The target was aspartate kinase, the enzyme that phosphorylates aspartate, and the sequence studied may represent just one of its domains.

Target sequence: MAPRVKLRLLDGAYGVARLHADASIPAWADGAGFLSISRTDDELSVVCRQERIPDDVQSDIGWNCLKLQGPFAFDETGIVLSVIEPLSTNDIGIFVVSTFDGDHLLVKSKDLEKTSELLADAGHSLV

Starting nanobody sequence: EVQLVESGGGLVQAGGSLRLSCVASGIDPPLDYTAWYRQPPGNERDWVATISSSSTAYADSVKGRFTVSRDNAKNTLYLQMNSLEPEDTATYYCWDVFHMIWGQGTLVTVSS

Here is the predicted structure of the unmutated complex.
């Protein structure tokens, strides 16, 4: 049986900021809402409410954040796939951030209506 | 039962302004995540602007010219359109994310 996921649309608009890999974690990243900070050998990447990102920081803005409502077991399969497959096969640009408690899906604001339709058609719902 | 009704469309000269309204009825709680779309003649629906309780977002083609706002007491969404260009000619629709409903649309024609 295919998963049926409830996704909670978080308030506000989000952005993805790029800083040098050796940069200090910026104070402006911290605040209300979803925050994700990832450091690789190539970059320090920050996902947060877009109004916190300074104008002079390289960023991609205009994202909406959808939290996949759990609970999900770590070994439970197909949850993220069931959500992203209908979007990917319809050319909706997305990215996903996984955490201990679950996953956050980000879609552009311009794609939110189509995303809502595709998710509903797949048996999911926005809450 | 839930309905969105747009109004305020019409014929306007290039460079002019219009204010569109979208009145929601049968909704409790009030509008939260709502958006304006437009459908130019012979084309697909394009996103124009989105408003939530804490943010707004705009398509690049309308930034600086259009402003979306909301009056929660009247359960009404507005689109203020300034510096209109012939390319803005379209039927304008409002859309509500949580009820997944569209309005019937209001036609805006911008003459050169």
């Amino acid at each position: 049986m295919a998963p049926r996921v409830k996704l909670r649309l978080l308030d506000g608009a989000y952005g993805v900021a790029r800083l040098h890999a050796d940069a200090s974690i910026p104070a402006w990243a911290d605040g209300a809402g979803f925050l994700s900070i990832s450091r690789t050998d190539d970059e320090l990447s920050v996902v947060c409410r877009q109004e916190r990102i300074p104008d002079d920081v390289q960023s991609d803005i205009g994202w909406n954040c959808l939290k996949l409502q759990g609970p999900f077991a770590f070994d439970e399969t197909g949850i993220v796939l069931s959500v992203i497959e209908p979007l990917s096969t319809n050319d909706i640009g997305i990215f996903v951030v996984s955490t201990f408690d679950g996953d956050h899906l980000l879609v552009k604001s311009k794609d939110l209506e189509k995303t809502s339709e595709l998710l509903a058609d797949a048996g999911h719902s926005l809450v | 039962e839930v309905q969105l009704v747009e109004s305020g469309g019409g014929l306007v000269q290039a460079g002019g302004s219009l204010r569109l309204s979208c009145v929601a009825s049968g909704i409790d709680p009030p509008l939260d995540y709502t958006a304006w779309y437009r459908q130019p003649p012979g084309n697909e629906r394009d996103w124009v602007a989105t408003i939530s309780s804490s943010s707004t977002a705009y398509a690049d083609s309308v930034k600086g010219r259009f402003t979306v706002s909301r009056d929660n007491a009247k359960n009404t969404l507005y689109l203020q359109m300034n510096s209109l260009e012939p390319e803005d000619t379209a039927t304008y629709y409002c859309w509500d994310v949580f009820h997944m409903i569209w309005g019937q649309g209001t036609l805006v024609t911008v003459s050169s």

The site combined a target loop (Leu10 to Ala13), strand residues including Leu9, Arg49 and Val127, and helical surfaces at Gln50 and Glu51 and from Ser109 to Ala120. Numbering runs sequentially along each chain rather than following an antibody scheme. No nanobody was made or assayed, and all structures and binding effects were computed. Every mutation was in the nanobody, and each trial was compared with the best design so far, the incumbent.

## Trial 1: positions 33, 53 and 57

The first variant was p.Tyr33Arg/p.Ser53Ala/p.Ala57Gly. In CDR1, Tyr33 had packed against target Leu9 and Leu112 and hydrogen-bonded to Asn64 and the Leu10 and Gly12 backbone. In CDR2, Ser53 had bonded to target Asp11, and Ala57 had grazed Ser109. Predicted affinity was much lower. No reliable binding geometry emerged, so no single mutation could be blamed.

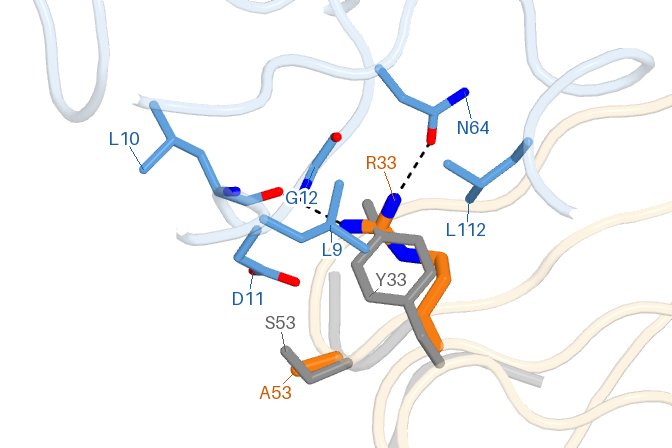
The p.Tyr33Arg/p.Ser53Ala mutations near target Leu9, Asp11 and Asn64, with old side chains gray, new ones orange and target residues blue. Here and below, any dashes link polar atoms that lie close in one sampled model; only those that persist from model to model count as bonds in the text.

## Trial 2: positions 33, 54 and 100

The p.Tyr33Phe/p.Ser54Gly/p.Met100Leu variant removed the tyrosine hydroxyl, Ser54's hydrogen bonds to target Asp11, Arg49 and Gly12, and a CDR3 methionine lying against target Ser116, Glu117 and Ala120. Predicted affinity was essentially unchanged, and the starting design remained the incumbent. Phe33 retained the hydrophobic packing, while Gly54 and Leu100 made little contact. New bonds from Ser52 and Ser55 to the target may have offset the losses.

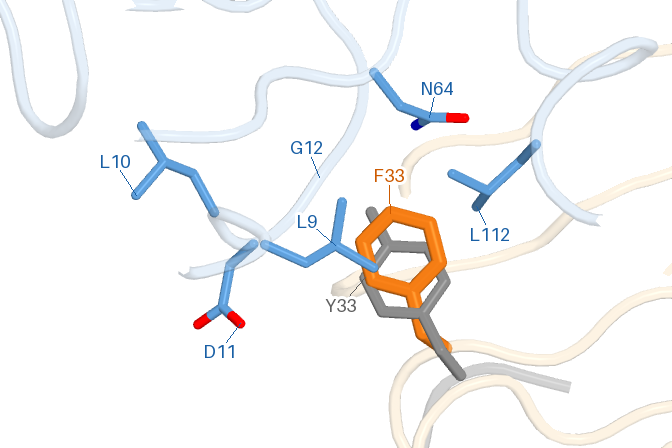
The p.Tyr33Phe mutation beside target Leu9, Asn64 and Leu112.

## Trial 3: positions 33, 52 and 98

Next came p.Tyr33Leu/p.Ser52Arg/p.Phe98Met. Besides Tyr33, it replaced Ser52, bonded to target Asp11, and CDR3's Phe98, which rested on target Leu9 and Val127. Predicted affinity was lower. Leu33 found no stable contact, Arg52 lay against Leu9, and Met98 kept only Val127. Lost polar contacts, including Ser54's to Asp11 and Arg49, probably contributed.

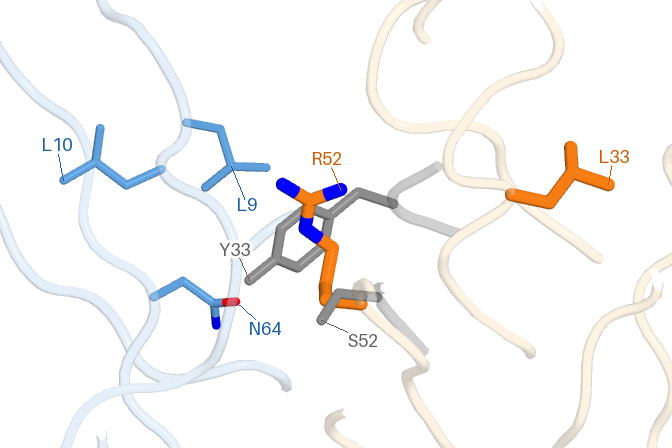
The p.Tyr33Leu/p.Ser52Arg mutations near target Leu9, Leu10 and Asn64, with the old binder superposed on the new pose.

## Trial 4: positions 32, 33 and 57

In p.Asp32Ala/p.Tyr33Thr/p.Ala57Thr, the residues replaced were an aspartate close to target Asp11, the extensively bonded tyrosine, and the alanine skimming target Ser109. Predicted affinity was higher, making this the incumbent. Ala32 had no persistent contact, Thr33 packed on target Leu9, and Thr57 hydrogen-bonded to Ser109. Relief of charge repulsion and the added bond were plausible causes, although their contributions were not separated.

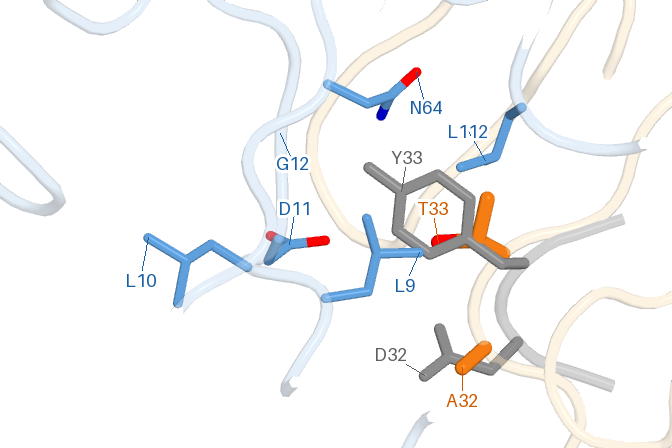
The p.Asp32Ala/p.Tyr33Thr mutations near target Leu9, Asp11 and Leu112.

## Trial 5: position 53

The p.Ser53Asp mutation altered a residue whose backbone bonded to target Asp11. Predicted affinity hardly moved, and the incumbent stayed. Asp53 kept the bond despite bringing like charges together, presumably because the interaction did not require the serine side chain.

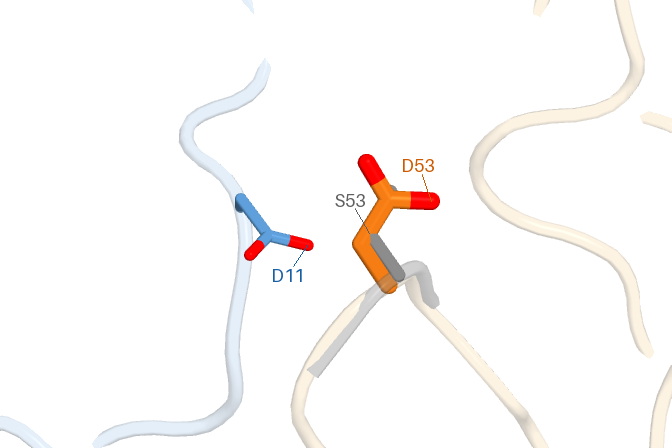
The p.Ser53Asp mutation beside target Asp11.

## Trial 6: position 100

Tested alone, p.Met100Leu replaced the side chain spanning target Ser116, Glu117 and Ala120. The result was a lower predicted affinity. Leu100 reached only Ser116, suggesting that methionine's length suited this helix, a benefit that accompanying changes may have masked in trial 2.

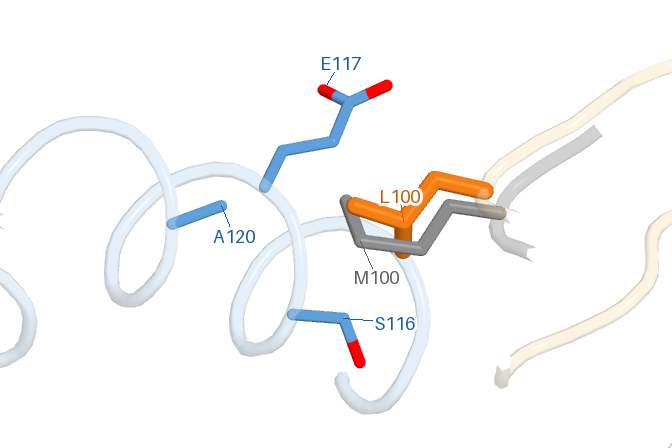
The p.Met100Leu mutation against target Ser116, Glu117 and Ala120.

## Trial 7: positions 55, 56 and 98

Before p.Ser55His/p.Thr56Gly/p.Phe98Trp, Ser55 had packed on target Gly12 and bonded to the Ala13 backbone, Thr56 had brushed Gln50, and Phe98 had contacted Val127. Predicted affinity came out lower. His55 only skimmed target Gln50 and Glu51, Trp98 gained no partner, and Ser54 lost its bonds to Asp11 and Arg49. Histidine may have fitted poorly against the target loop.

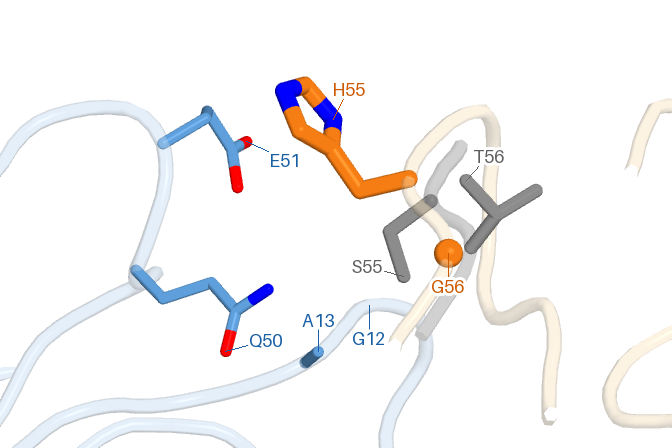
The p.Ser55His/p.Thr56Gly mutations near target Gly12, Ala13, Gln50 and Glu51.

## Trial 8: positions 52, 53 and 54

The p.Ser52Ala/p.Ser53Ile/p.Ser54Asn variant replaced three serines that together bonded to target Asp11, Gly12 and Arg49. Predicted affinity was far lower. Ala52 made only marginal contact, and although Ile53 and Asn54 bonded to Asp11 through their backbones, the bonds to Gly12 and Arg49 disappeared. Lost hydroxyls and added bulk probably both mattered.

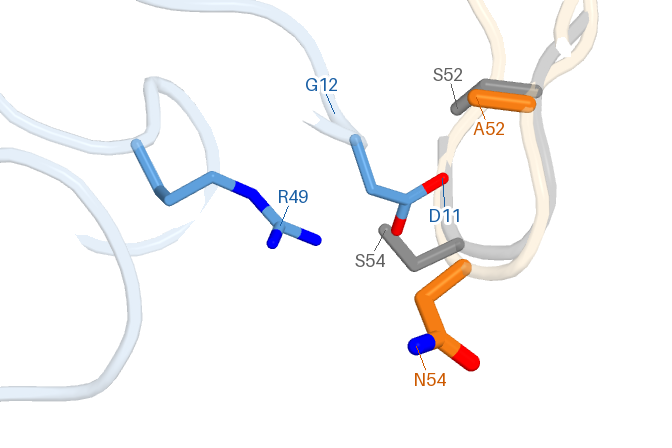
The p.Ser52Ala/p.Ser54Asn mutations near target Asp11, Gly12 and Arg49.

## Trial 9: position 55

With p.Ser55Met, the serine touching target Gly12 and Ala13 was changed alone. This variant had a lower predicted affinity. Met55 packed on Gly12, Ala13 and Gln50, but the Ala13 hydrogen bond vanished, as did Thr57's bond to target Ser109. Extra packing apparently could not replace those interactions.

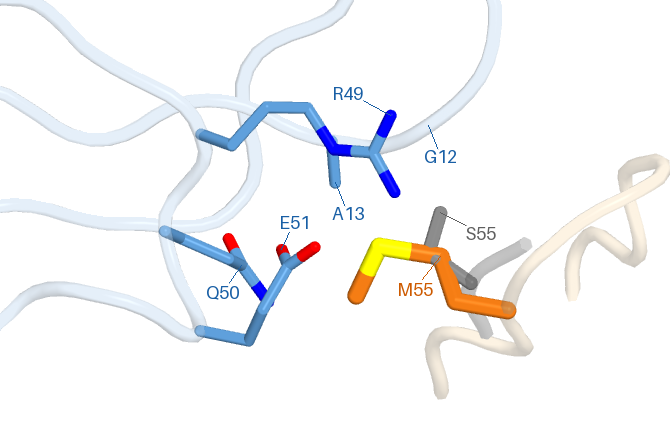
The p.Ser55Met mutation near target Gly12, Ala13 and Gln50.

## Trial 10: position 54

The p.Ser54Arg mutation replaced a hydrogen-bonding partner of target Asp11 and Arg49. Predicted affinity fell below the incumbent's. Arg54 formed no lasting contact, and Ser53 lost its Asp11 bond, although Ser55 and Thr56 gained bonds to target Glu51 and Gln50. A long cationic side chain may have been awkward near Arg49.

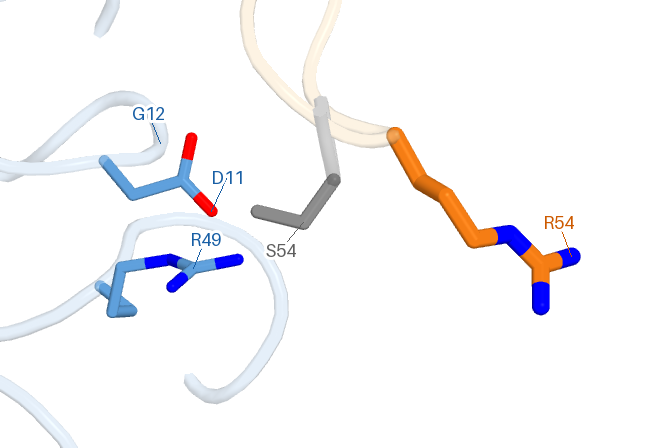
The p.Ser54Arg mutation near target Asp11, Gly12 and Arg49.

## Trial 11: position 98

In p.Phe98Leu, an aromatic ring resting on target Val127 gave way to a smaller side chain. Predicted affinity was higher, and the mutation was carried forward. Leu98 only lightly touched target Leu126 and Val127. In CDR2, Ser55 and Thr56 gained bonds to target Glu51 and Gln50, while Ser53 and Ser54 lost theirs. A similar rearrangement had accompanied the decline in trial 10, so the contacts did not explain the gain.

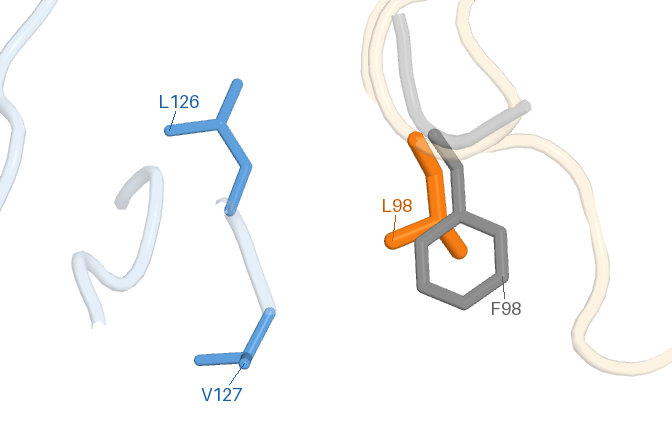
The p.Phe98Leu mutation beside target Leu126 and Val127.

## Trial 12: position 52

Ser52, replaced in p.Ser52His, had packed on target Gly12 and bonded to its backbone. The substitution gave a lower predicted affinity. Yet His52 kept those interactions and added contacts with target Leu9, Leu10 and Asp11. Burying a large polar ring may have carried a cost that the contacts did not reveal.

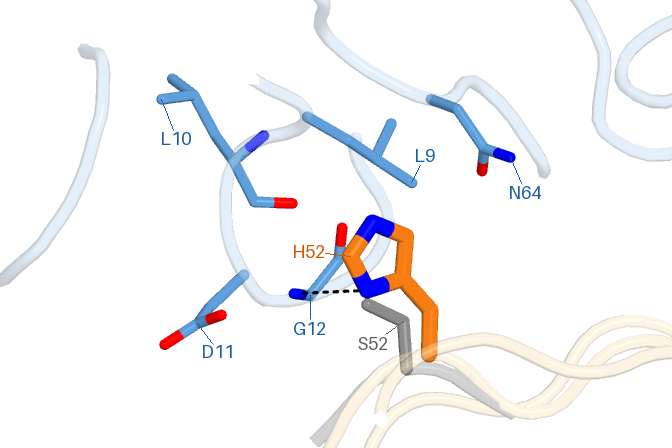
The p.Ser52His mutation against target Leu9 through Gly12.

## Trial 13: position 99

The p.His99Asn mutation concerned a CDR3 residue without a consistent target contact. Predicted affinity was about the same, and histidine was retained. Asn99 was equally uninvolved, as expected for a position outside the interface.

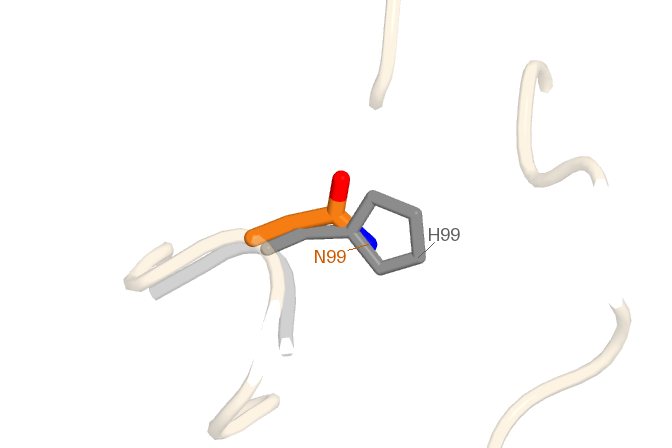
The p.His99Asn mutation, with no target residue near enough to draw.

## Trial 14: position 33

The p.Thr33Ser mutation removed a methyl group from the residue packed against target Leu9. Predicted affinity was lower. Ser33 scarcely reached the leucine, suggesting that the methyl supplied useful hydrophobic contact.

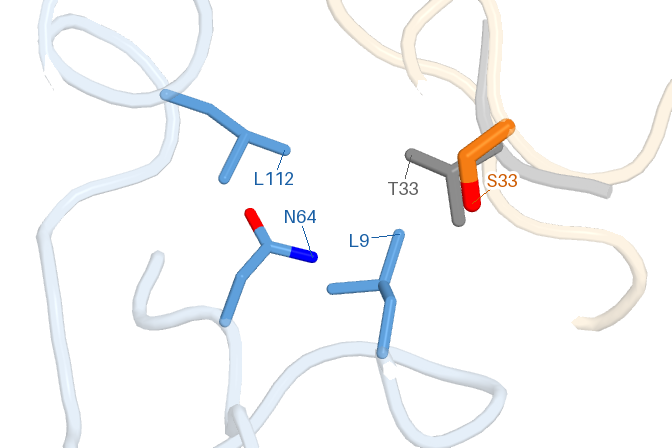
The p.Thr33Ser mutation near target Leu9, Asn64 and Leu112.

## Trial 15: position 53

By the time of p.Ser53Gly, Ser53 only grazed target Asp11, Gly12 and Arg49. The variant showed higher predicted affinity and became the incumbent. Gly53 restored the backbone bond to Asp11, and nanobody Trp95 gained packing on target Ser116. Glycine's conformational freedom may have let CDR2 settle more favorably.

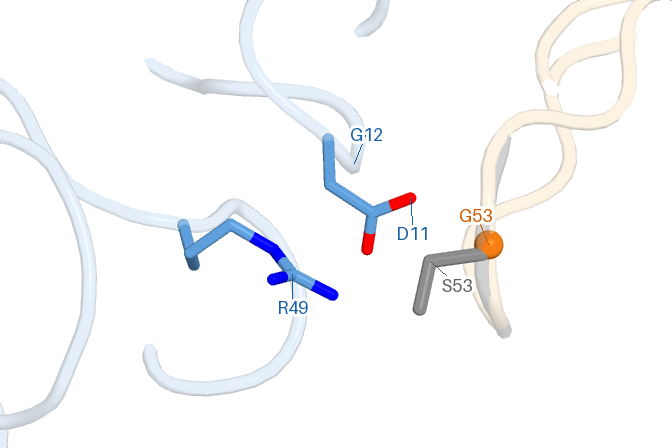
The p.Ser53Gly mutation near target Asp11, Gly12 and Arg49.

## Trial 16: position 55

The p.Ser55Tyr mutation replaced a serine that now packed on target Gly12 and Ala13 and bonded to Arg49, Glu51 and the Ala13 backbone. Predicted affinity was markedly lower. Tyr55 merely packed on Glu51, while Thr56 and Thr57 lost contacts with target Gln50 and Gly62. The ring was probably too large for this polar niche.

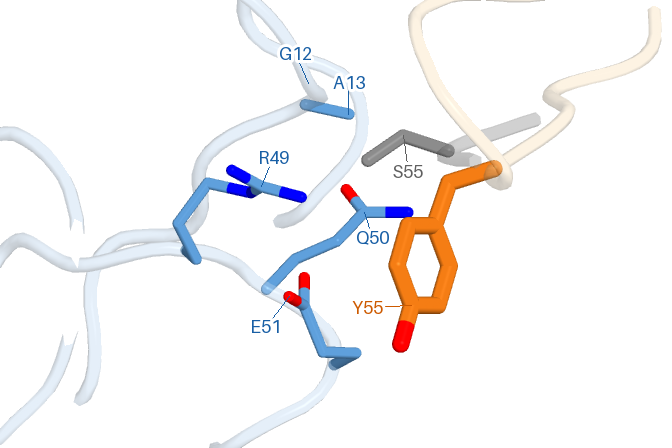
The p.Ser55Tyr mutation near target Ala13, Arg49 and Glu51.

## Trial 17: positions 33, 54 and 98

The p.Thr33Asp/p.Ser54Leu/p.Leu98His variant changed the residues packing on target Leu9 and Val127, along with Ser54, by then only loosely touching Arg49 and Glu51. Relative to the incumbent, predicted affinity was lower. Asp33 still met Leu9 but approached the like-charged Asp11, Leu54 and His98 made little contact, and CDR2's bonds to target Gln50 and Glu51 were lost. Repulsion was one possible cause among several.

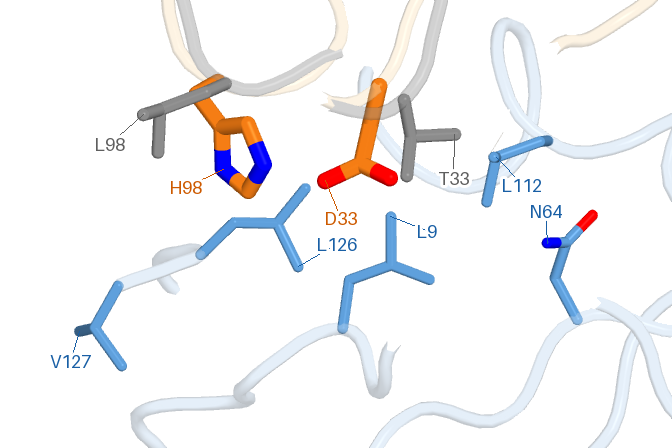
The p.Thr33Asp/p.Leu98His mutations near target Leu9, Leu112 and Val127.

## Trial 18: position 33

The p.Thr33Glu mutation placed an acid at the position contacting target Leu9. A much lower predicted affinity followed. Glu33 kept that packing but sat close to target Asp11, and repulsion probably outweighed the contacts gained by Ser52 and Leu98.

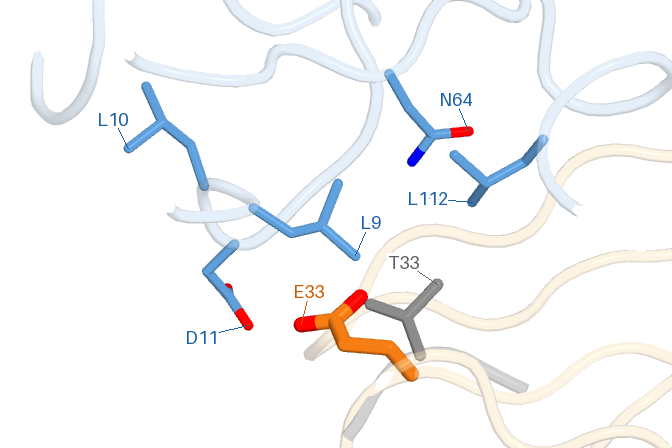
The p.Thr33Glu mutation near target Leu9 and Asp11.

## The resulting design and its interface

The best design came from trial 15 and carried p.Asp32Ala/p.Tyr33Thr/p.Ser53Gly/p.Ala57Thr/p.Phe98Leu. Its interface was modelled with confidence, and its predicted affinity was far higher than that of the starting nanobody.

Final sequence: EVQLVESGGGLVQAGGSLRLSCVASGIDPPLATTAWYRQPPGNERDWVATISGSSTTYADSVKGRFTVSRDNAKNTLYLQMNSLEPEDTATYYCWDVLHMIWGQGTLVTVSS

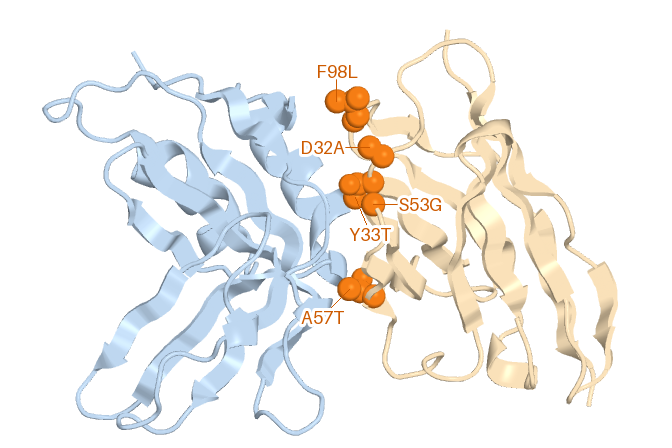
The final complex, with the target pale blue, the nanobody pale orange and side chains differing from the start as orange spheres.

The predictions favored a compact CDR2 against the target loop: Ser52 at Gly12, Gly53 bonding through its backbone to Asp11, and above all Ser55, bonding to Ala13, Arg49 and Glu51. Nanobody Thr56 and Thr57 extended this network to target Gln50 and Ser109.

Elsewhere they favored modest nonpolar contacts, with nanobody Thr33 on target Leu9, Leu98 on Val127, and the longer Met100 along Ser116 and Ala120. Nanobody Tyr37, Trp47, Trp95, Val97 and Trp102 also packed against that helix, but were never varied.

The changes to avoid, on these predictions, were bulky side chains at nanobody positions 52, 54 and 55, and acids at position 33 or possibly 32, near target Asp11, although an acid at 53 was tolerated.